# Nanobody substitutions against an AIG2-like protein

The target is a bacterial gamma-glutamylcyclotransferase AIG2-like domain-containing protein.

Target sequence: MLYFAYGSNMDWEQMRQRCPSAKFVSIAKLKDYRFAIARTSHSRGCGSAGVLPQAGANVWGIVYEIDAKDFGPLDAAEDFVPGRGKNSYTRRECTVYADGDEGKTFLVSLYFPEVEENPPLPNAEYKRLIVGGARHWRLPQGYVVELERMKVAKDGKGRIRR

Starting nanobody, numbered sequentially rather than by an antibody scheme: QVQLVESGGGLVQVGGSLRLSCVVSGSISSLKIVGWYRQAPGKRREMVADINFDGTIDYAGSVKGRFTISRDNAKKTSYLQMNNVKPEDTGVYYCRLLRRGDYWGQGTQVTVSS

The predicted pose of the binder on its target:
């Protein structure tokens, strides 16, 4: 089964631990979405990544092949239960383009956020996983530069107060 | 069934030059994302140079201006031209291909002496 990672699961060490069956297939482009910090992650204590509809924008990420049994751990990590009414993320299928080539498609599963209007900032550790994964898998340099501009909360006690 | 084979490693004197080659075999039409990495004994593997799918080239700061990455799609070969080599360039050099998988060669030793 194919899974599209655009957030911290681009970090290979984290992905291997969550999904021992994971194999790299391709970098890919999700068309007509933008990357954003979209909601609170209670497990990380900071803002977490999502993809939001936006015509003309693109999200780059990693297509992994994983065994169906490893979707249970992924769903748990994303706070998703099939058929439940309240989820932090919902798993749905989308088309992505291999190496950004719109003539070469994958049908993938990915996680869409329950969007918050004013999400907290991510922390430095979370940003490091995203940027490090993007560099490791050689996502387009212009996209990596945009990810590097992600603002982070201050250390230790630096969650933004509302 | 994609395989990568490095060649051209060996002993080279400080300030000298060496050209590494990576021949890709298997059912591919072109090289898109190709890279060269190196690992010194007891150290982590580090990126040296790569060419991305759009032709953009990136170099590690320690080799910029001295090394040149290139590719020849007709020969399915990537090259690393190493000029003005330094002792810190000693290590095992690996080629990498990201194309419907993550493929690595077995490596070729480069030793910079004197």
């Amino acid at each position: 089964m194919l899974y599209f990672a655009y957030g911290s699961n681009m970090d290979w060490e984290q992905m291997r631990q969550r999904c021992p069956s994971a194999k790299f297939v391709s970098i890919a482009k999700l068309k007509d979405y933008r990357f954003a910090i979209a909601r609170t992650s209670h497990s990380r204590g900071c803002g977490s990544a999502g993809v939001l509809p936006q015509a003309g924008a693109n999200v780059w990420g990693i297509v992994y092949e994983i065994d169906a049994k490893d979707f249970g751990p992924l769903d748990a990590a994303e706070d998703f239960v099939p058929g439940r009414g309240k989820n932090s993320y919902t798993r749905r299928e989308c088309t992505v383009y291999a190496d950004g080539d719109e003539g070469k498609t994958f049908l993938v599963s990915l996680y869409f956020p329950e969007v918050e209007e004013n999400p907290p900032l991510p922390n430095a550790e979370y940003k490091r996983l995203i940027v490090g994964g993007a560099r490791h898998w050689r996502l387009p340099q212009g996209y990596v530069v945009e990810l590097e501009r992600m603002k982070v909360a201050k250390d230790g006690k630096g969650r933004i107060r509302r | 069934q994609v395989q990568l084979v490095e060649s051209g490693g060996g002993l080279v004197q400080v300030g000298g030059s060496l050209r590494l080659s990576c021949v890709v075999s298997g059912s591919i039409s072109s090289l898109k994302i190709v890279g060269w990495y190196r690992q010194a004994p007891g150290k982590r593997r580090e990126m040296v140079a790569d060419i991305n799918f759009d032709g953009t080239i990136d170099y590690a700061g320690s080799v910029k201006g001295r090394f040149t990455i290139s590719r020849d799609n007709a020969k399915k070969t990537s090259y690393l031209q190493m000029n003005n080599v330094k002792p810190e360039d000693t290590g095992v050099y690996y080629c990498r291909l990201l194309r419907r998988g993550d493929y690595w060669g077995q490596g070729t030793q480069v030793t910079v002496s004197s």

All structures and binding effects here are computed predictions, not laboratory measurements.

## Round 1: F53V, L98R, R99I

Bearing F53V, L98R and R99I, the binder is predicted to bind less strongly than the starting design, which remains the incumbent. In CDR2, V53 keeps target I27 and P140 but trades W60 for D99. In CDR3, R98 gives up target F24 and hydrogen-bonds to the W137 backbone, while I99 removes a positive charge near target K104. Binder N52 also loses its hydrogen bond to the target R138 backbone. Lost packing against two aromatic rings plausibly outweighs the gains.

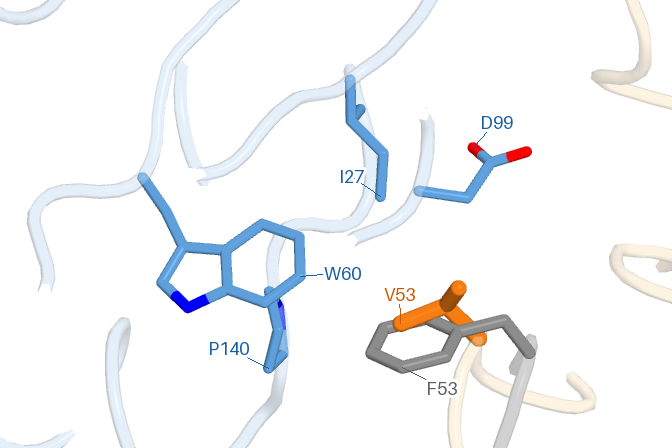
F53V, with the old side chain gray, the new one orange, and target I27, W60, D99 and P140 blue. Each close-up shows one of several predicted models, with close polar atoms joined by dashes; the discussion ignores those that don't recur across predictions.

## Round 2: T56S

T56S gives a predicted affinity loss. The threonine has no persistent partner, and the serine only grazes target Q141. Binder N52 swaps its bond to the target R138 backbone for another to that residue, so the effect may be indirect.

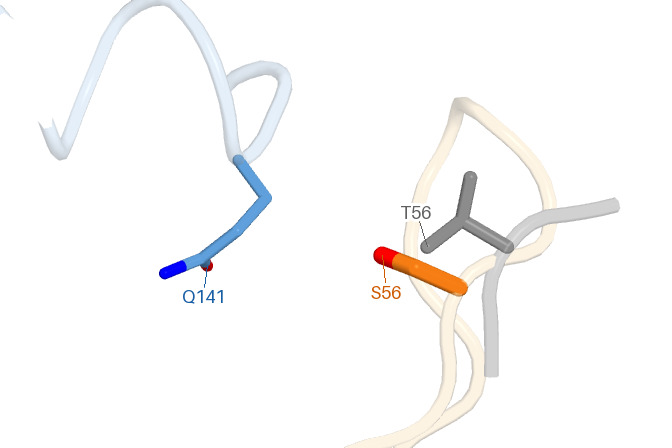
T56S beside target Q141.

## Round 3: L98I, R100Y, D102E

According to the prediction, L98I, R100Y and D102E make the binder worse at holding the target. I98 and E102 keep their predecessors' partners. Y100 lies against target A98 and K104, giving up the arginine's hydrogen bond to S26 and salt bridge to D99. Meanwhile, target R138 loses its bonds to binder N52 and D58 and has the positive binder R96 nearby, which may account for the decline.

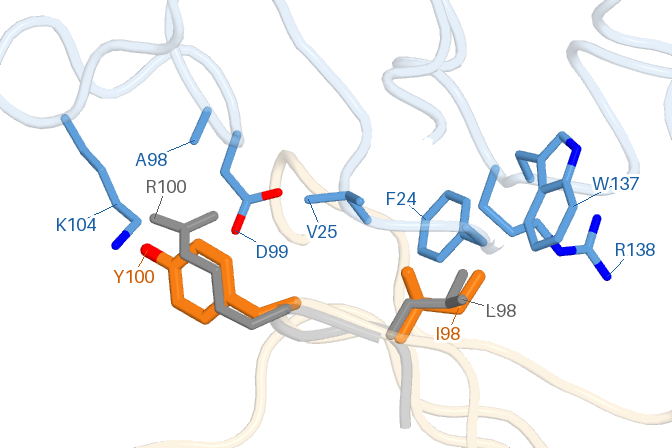
R100Y and L98I among target F24, A98, D99, K104, W137 and R138.

## Round 4: F53L, D58I, D102N

With F53L, D58I and D102N in place, modelled binding is far weaker than the incumbent's. The set removes the ring resting on target I27, W60 and P140, an acid paired with R138, and another acid beside F24 and W137. The variant cannot be placed reliably, and no single substitution can be blamed.

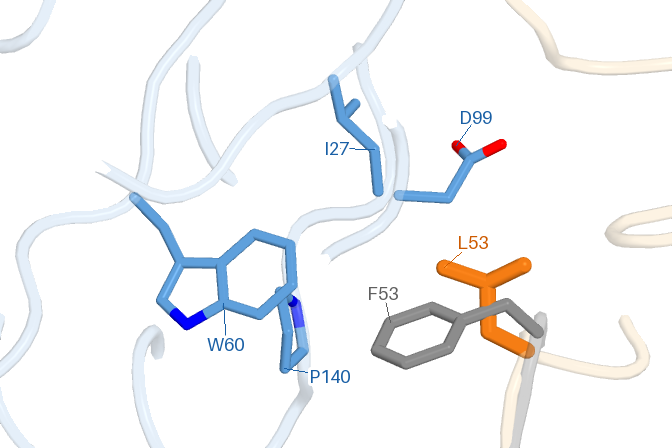
F53L overlaid on the incumbent's pose, with target I27, W60, D99 and P140.

## Round 5: D50P, N52Y, R96L

If I had to sum up the prediction for D50P, N52Y and R96L, it would be far worse. In the incumbent, D50 forms a salt bridge with target R138, while N52 and R96 hydrogen-bond to the target backbone at R138 and H136. All three side chains change together, and no dependable complex emerges.

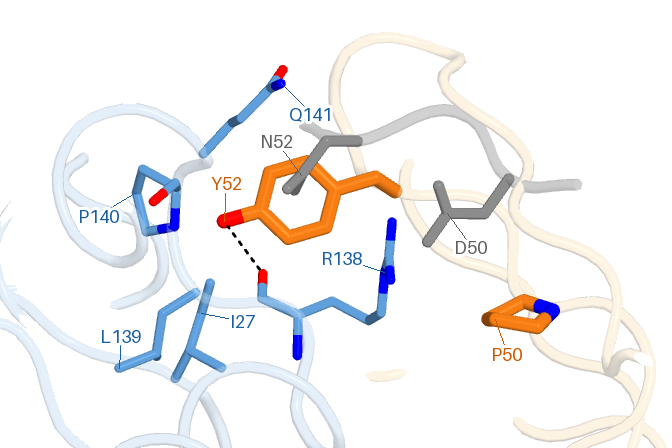
N52Y and D50P near target I27 and R138 through Q141.

## Round 6: N52Y

Provided N52Y is present, the binder's hold is expected to loosen sharply. This substitution alone leaves the docking uncertain. I suspect the ring is too bulky for the space where the small amide reaches the target R138 backbone.

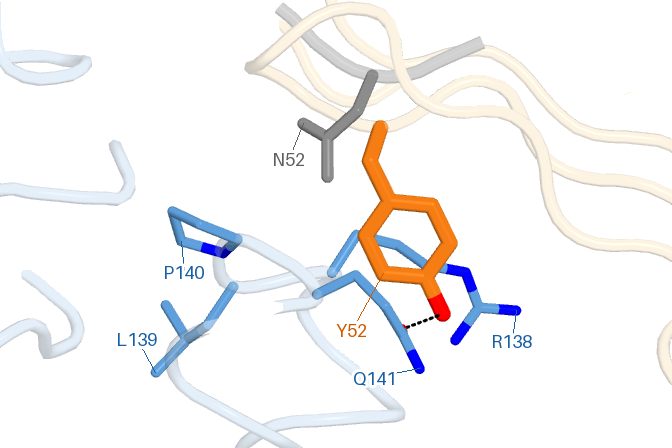
N52Y beside target R138, L139, P140 and Q141.

## Round 7: R96H

Bearing R96H, the binder is predicted to bind far less strongly, with no trustworthy orientation. Histidine is shorter than arginine and mostly uncharged, so it probably cannot maintain the hydrogen bond to the target H136 backbone.

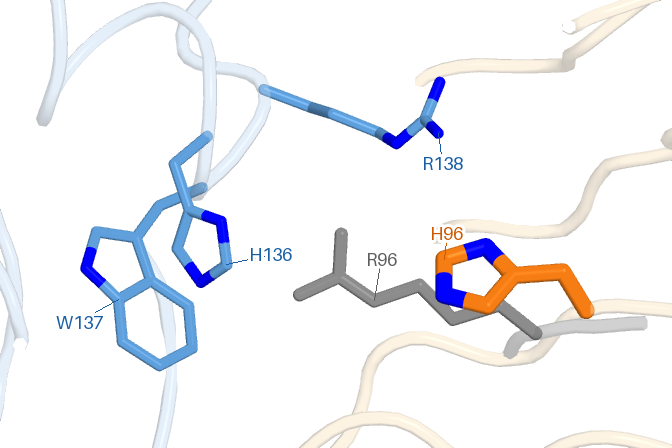
R96H with target H136, W137 and R138.

## Round 8: I33N

I33N gives a predicted affinity gain and becomes the incumbent. In CDR1, isoleucine packs against target I27 and R138, whereas asparagine only brushes R138. Binder N52 also loses its bond to that arginine's backbone. A polar residue may suit the charged surroundings, but the contacts do not explain the gain.

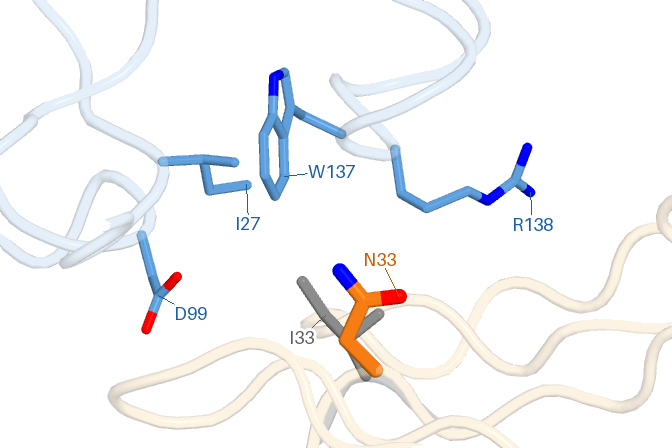
I33N among target I27, D99, W137 and R138.

## Round 9: D58N

According to the prediction, D58N leaves the binder about equally good at holding the target, and it is not retained. The salt bridge to target R138 dwindles to a light touch, packing against Q141 goes, and binder D50 stops packing against the arginine. The charge at 58 therefore looks dispensable here.

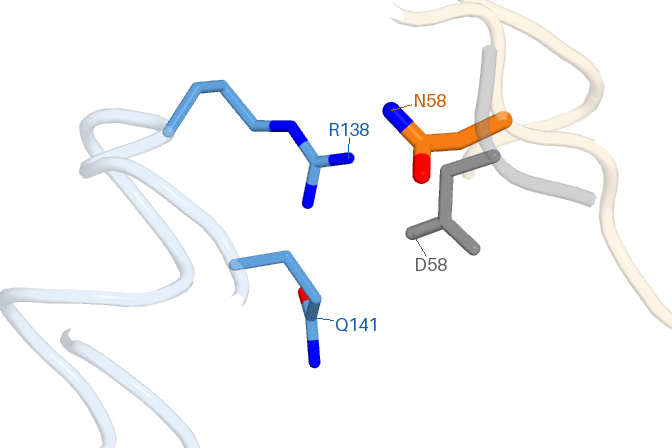
D58N with target R138 and Q141.

## Round 10: T56S

With T56S in place, now alongside N33, computed binding is weaker than the incumbent's. A faint contact with target Q141 disappears, and target R138 loses its salt bridge to binder D58 while gaining binder R96 as a neighbour. Since D58N is tolerated, the broken bridge alone seems an insufficient explanation.

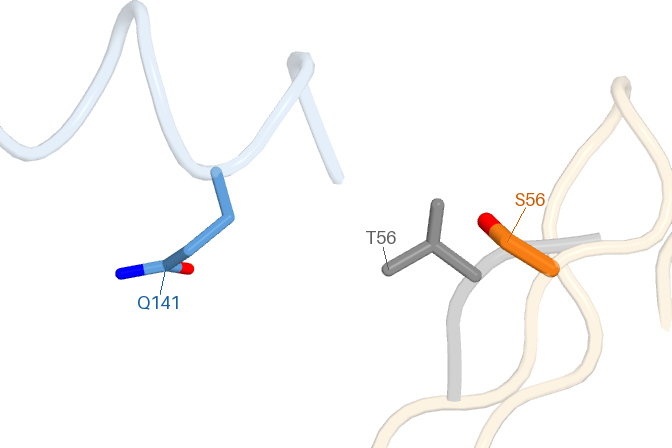
T56S and target Q141.

## Round 11: I57V, R100K, G101W

My summary of the prediction for I57V, R100K and G101W is much worse. There is no reliable complex to inspect. The changes at 57 and 100, near target Q141 and K104, are conservative, so I suspect tryptophan crowds target F24 and V25 where glycine fits, though nothing isolates it.

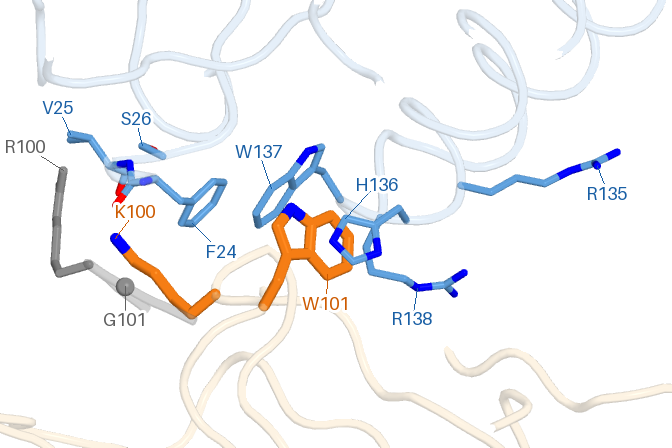
R100K and G101W overlaid on the incumbent's pose, near target F24, V25, S26 and W137.

## Round 12: T56N, I57Y, D102E

With T56N, I57Y and D102E present, the binder's grip is expected to stay about level, and the incumbent stands. Positions 56 and 57 lose only glancing contacts with target Q141, and glutamate rests against target W137 just as aspartate does.

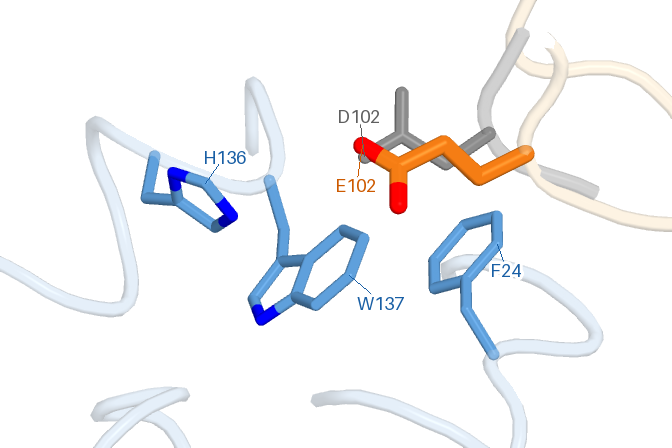
D102E beside target F24, H136 and W137.

## Round 13: T56Q, L98I, D102T

Bearing T56Q, L98I and D102T, the binder is predicted to bind much less strongly, and its placement is unresolved. Position 56 is peripheral, near target Q141, but 98 and 102 both meet target W137. Two beta-branched side chains may fit poorly around that ring.

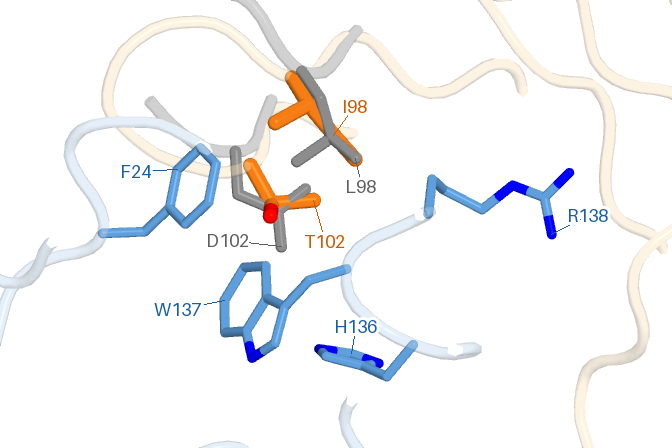
L98I and D102T overlaid on the incumbent's pose, with target F24, H136, W137 and R138.

## Round 14: N33Q, D50W, D102F

N33Q, D50W and D102F give a large predicted affinity loss, without a credible docking. Both 33 and 50 grow beside target R138, the latter losing its charge, while a ring replaces the acid against target W137. Crowding and the missing salt bridge are both plausible causes.

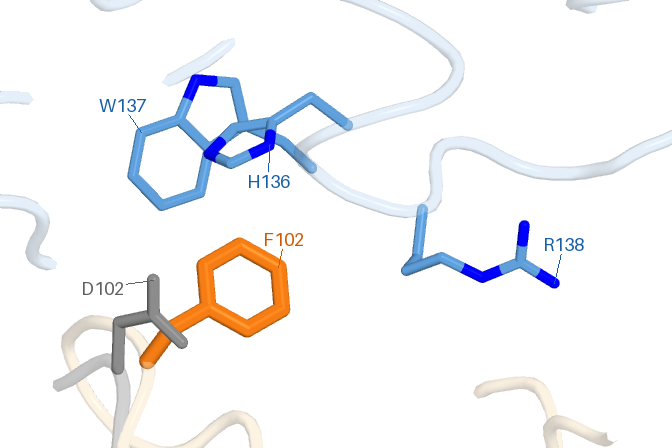
D102F overlaid on the incumbent's pose, with target H136, W137 and R138.

## Round 15: D58L

According to the prediction, D58L makes the binder worse at holding the target. Leucine forfeits the salt bridge and only skims target R138 and Q141, although binder N52 regains its bond to the R138 backbone. Given that asparagine is tolerated, polarity seems to matter more than charge at 58.

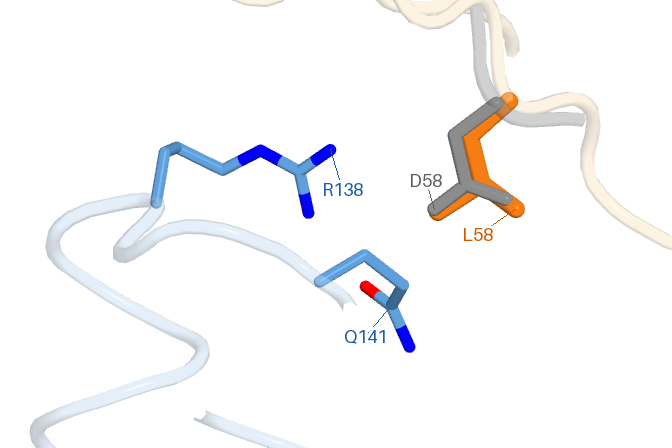
D58L beside target R138 and Q141.

## Round 16: N33S, N52D, L98S

With N33S, N52D and L98S in place, predicted binding is far weaker than the incumbent's, and the geometry is uncertain. Serine at 98 presumably cannot fill leucine's place against target F24, W137 and R138, but the shorter residue at 33 and new charge at 52 could also contribute.

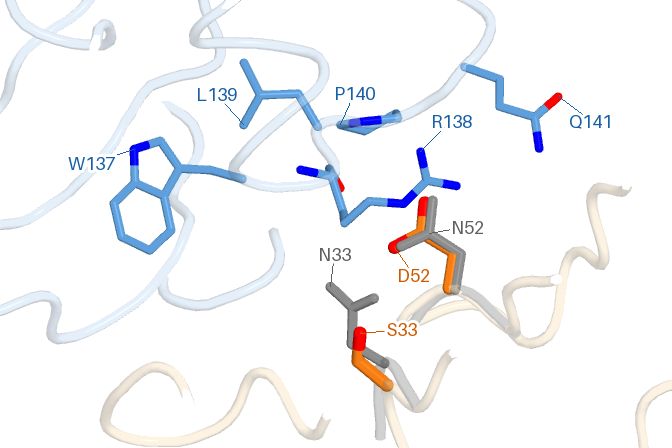
N52D and N33S overlaid on the incumbent's pose, along target W137 through Q141.

## Round 17: R96H

The prediction for R96H, now alongside N33, is in short far worse. Again no convincing complex forms, which supports the idea that reaching the target H136 backbone takes arginine's length.

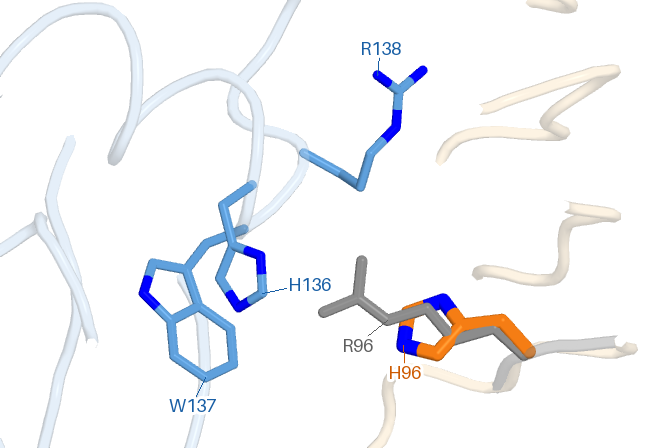
R96H overlaid on the incumbent's pose, with target H136, W137 and R138.

## Round 18: I57T, R100Y, D102E

Provided I57T, R100Y and D102E are present, the binder's hold is expected to tighten, and all three are kept. The T57 backbone hydrogen-bonds to target Q141, which isoleucine merely brushes. Y100 removes the repulsion with target K104, packs against it and F106, and makes a main-chain hydrogen bond with V25. E102 stays on target W137, and binder N52 recovers its bond to the target R138 backbone. R100Y and D102E also appear in the weaker variant of round 3, so context seems to matter and none gets sole credit.

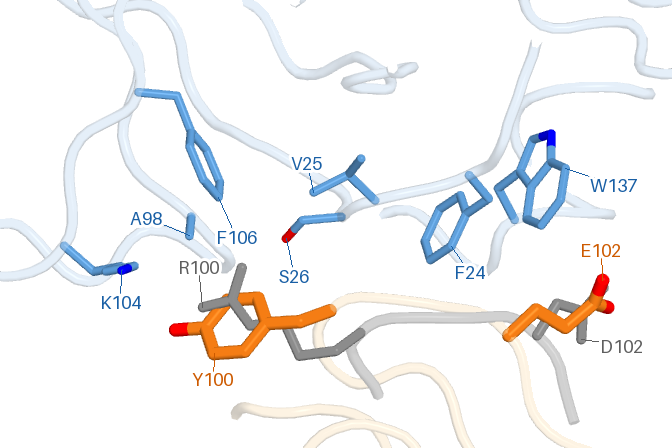
R100Y and D102E among target F24, V25, K104, F106 and W137.

## The design carrying I33N, I57T, R100Y and D102E

The best design overall has a confidently modelled interface and is predicted to bind far better than the start.

Final sequence: QVQLVESGGGLVQVGGSLRLSCVVSGSISSLKNVGWYRQAPGKRREMVADINFDGTTDYAGSVKGRFTISRDNAKKTSYLQMNNVKPEDTGVYYCRLLRYGEYWGQGTQVTVSS

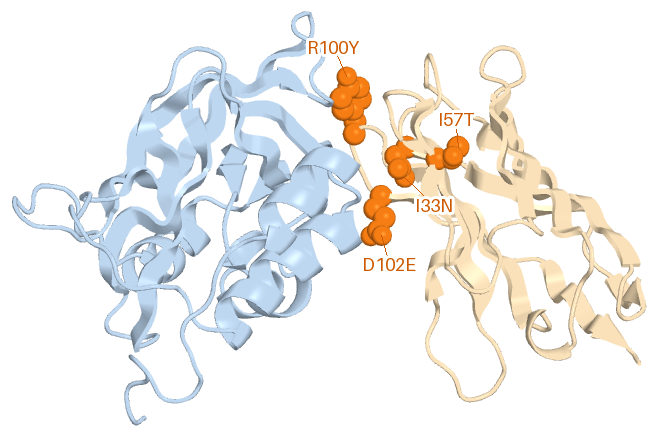
The final complex, with target pale blue, binder pale orange and substituted side chains as orange spheres.

The predictions favor a binder that surrounds target R138: an acid at 50, a small amide at 52, asparagine over isoleucine at 33, and aspartate or asparagine at 58. They also favor arginine at 96 to reach the target H136 backbone, leucine at 98 against target F24 and W137, and phenylalanine at 53 against target I27, W60 and P140. Binder Y100 and G101 pair with the target V25 backbone, binder T57 bonds to target Q141, and either acid serves at 102. The preferences at 50, 53, 57, 98 and 100 through 102 rest on combined substitutions and are less certain.

The clearest things to avoid are tyrosine at 52 and histidine at 96, followed by leucine at 58 and serine at 56. Bulky rings at 50, 101 or 102 are also suspect.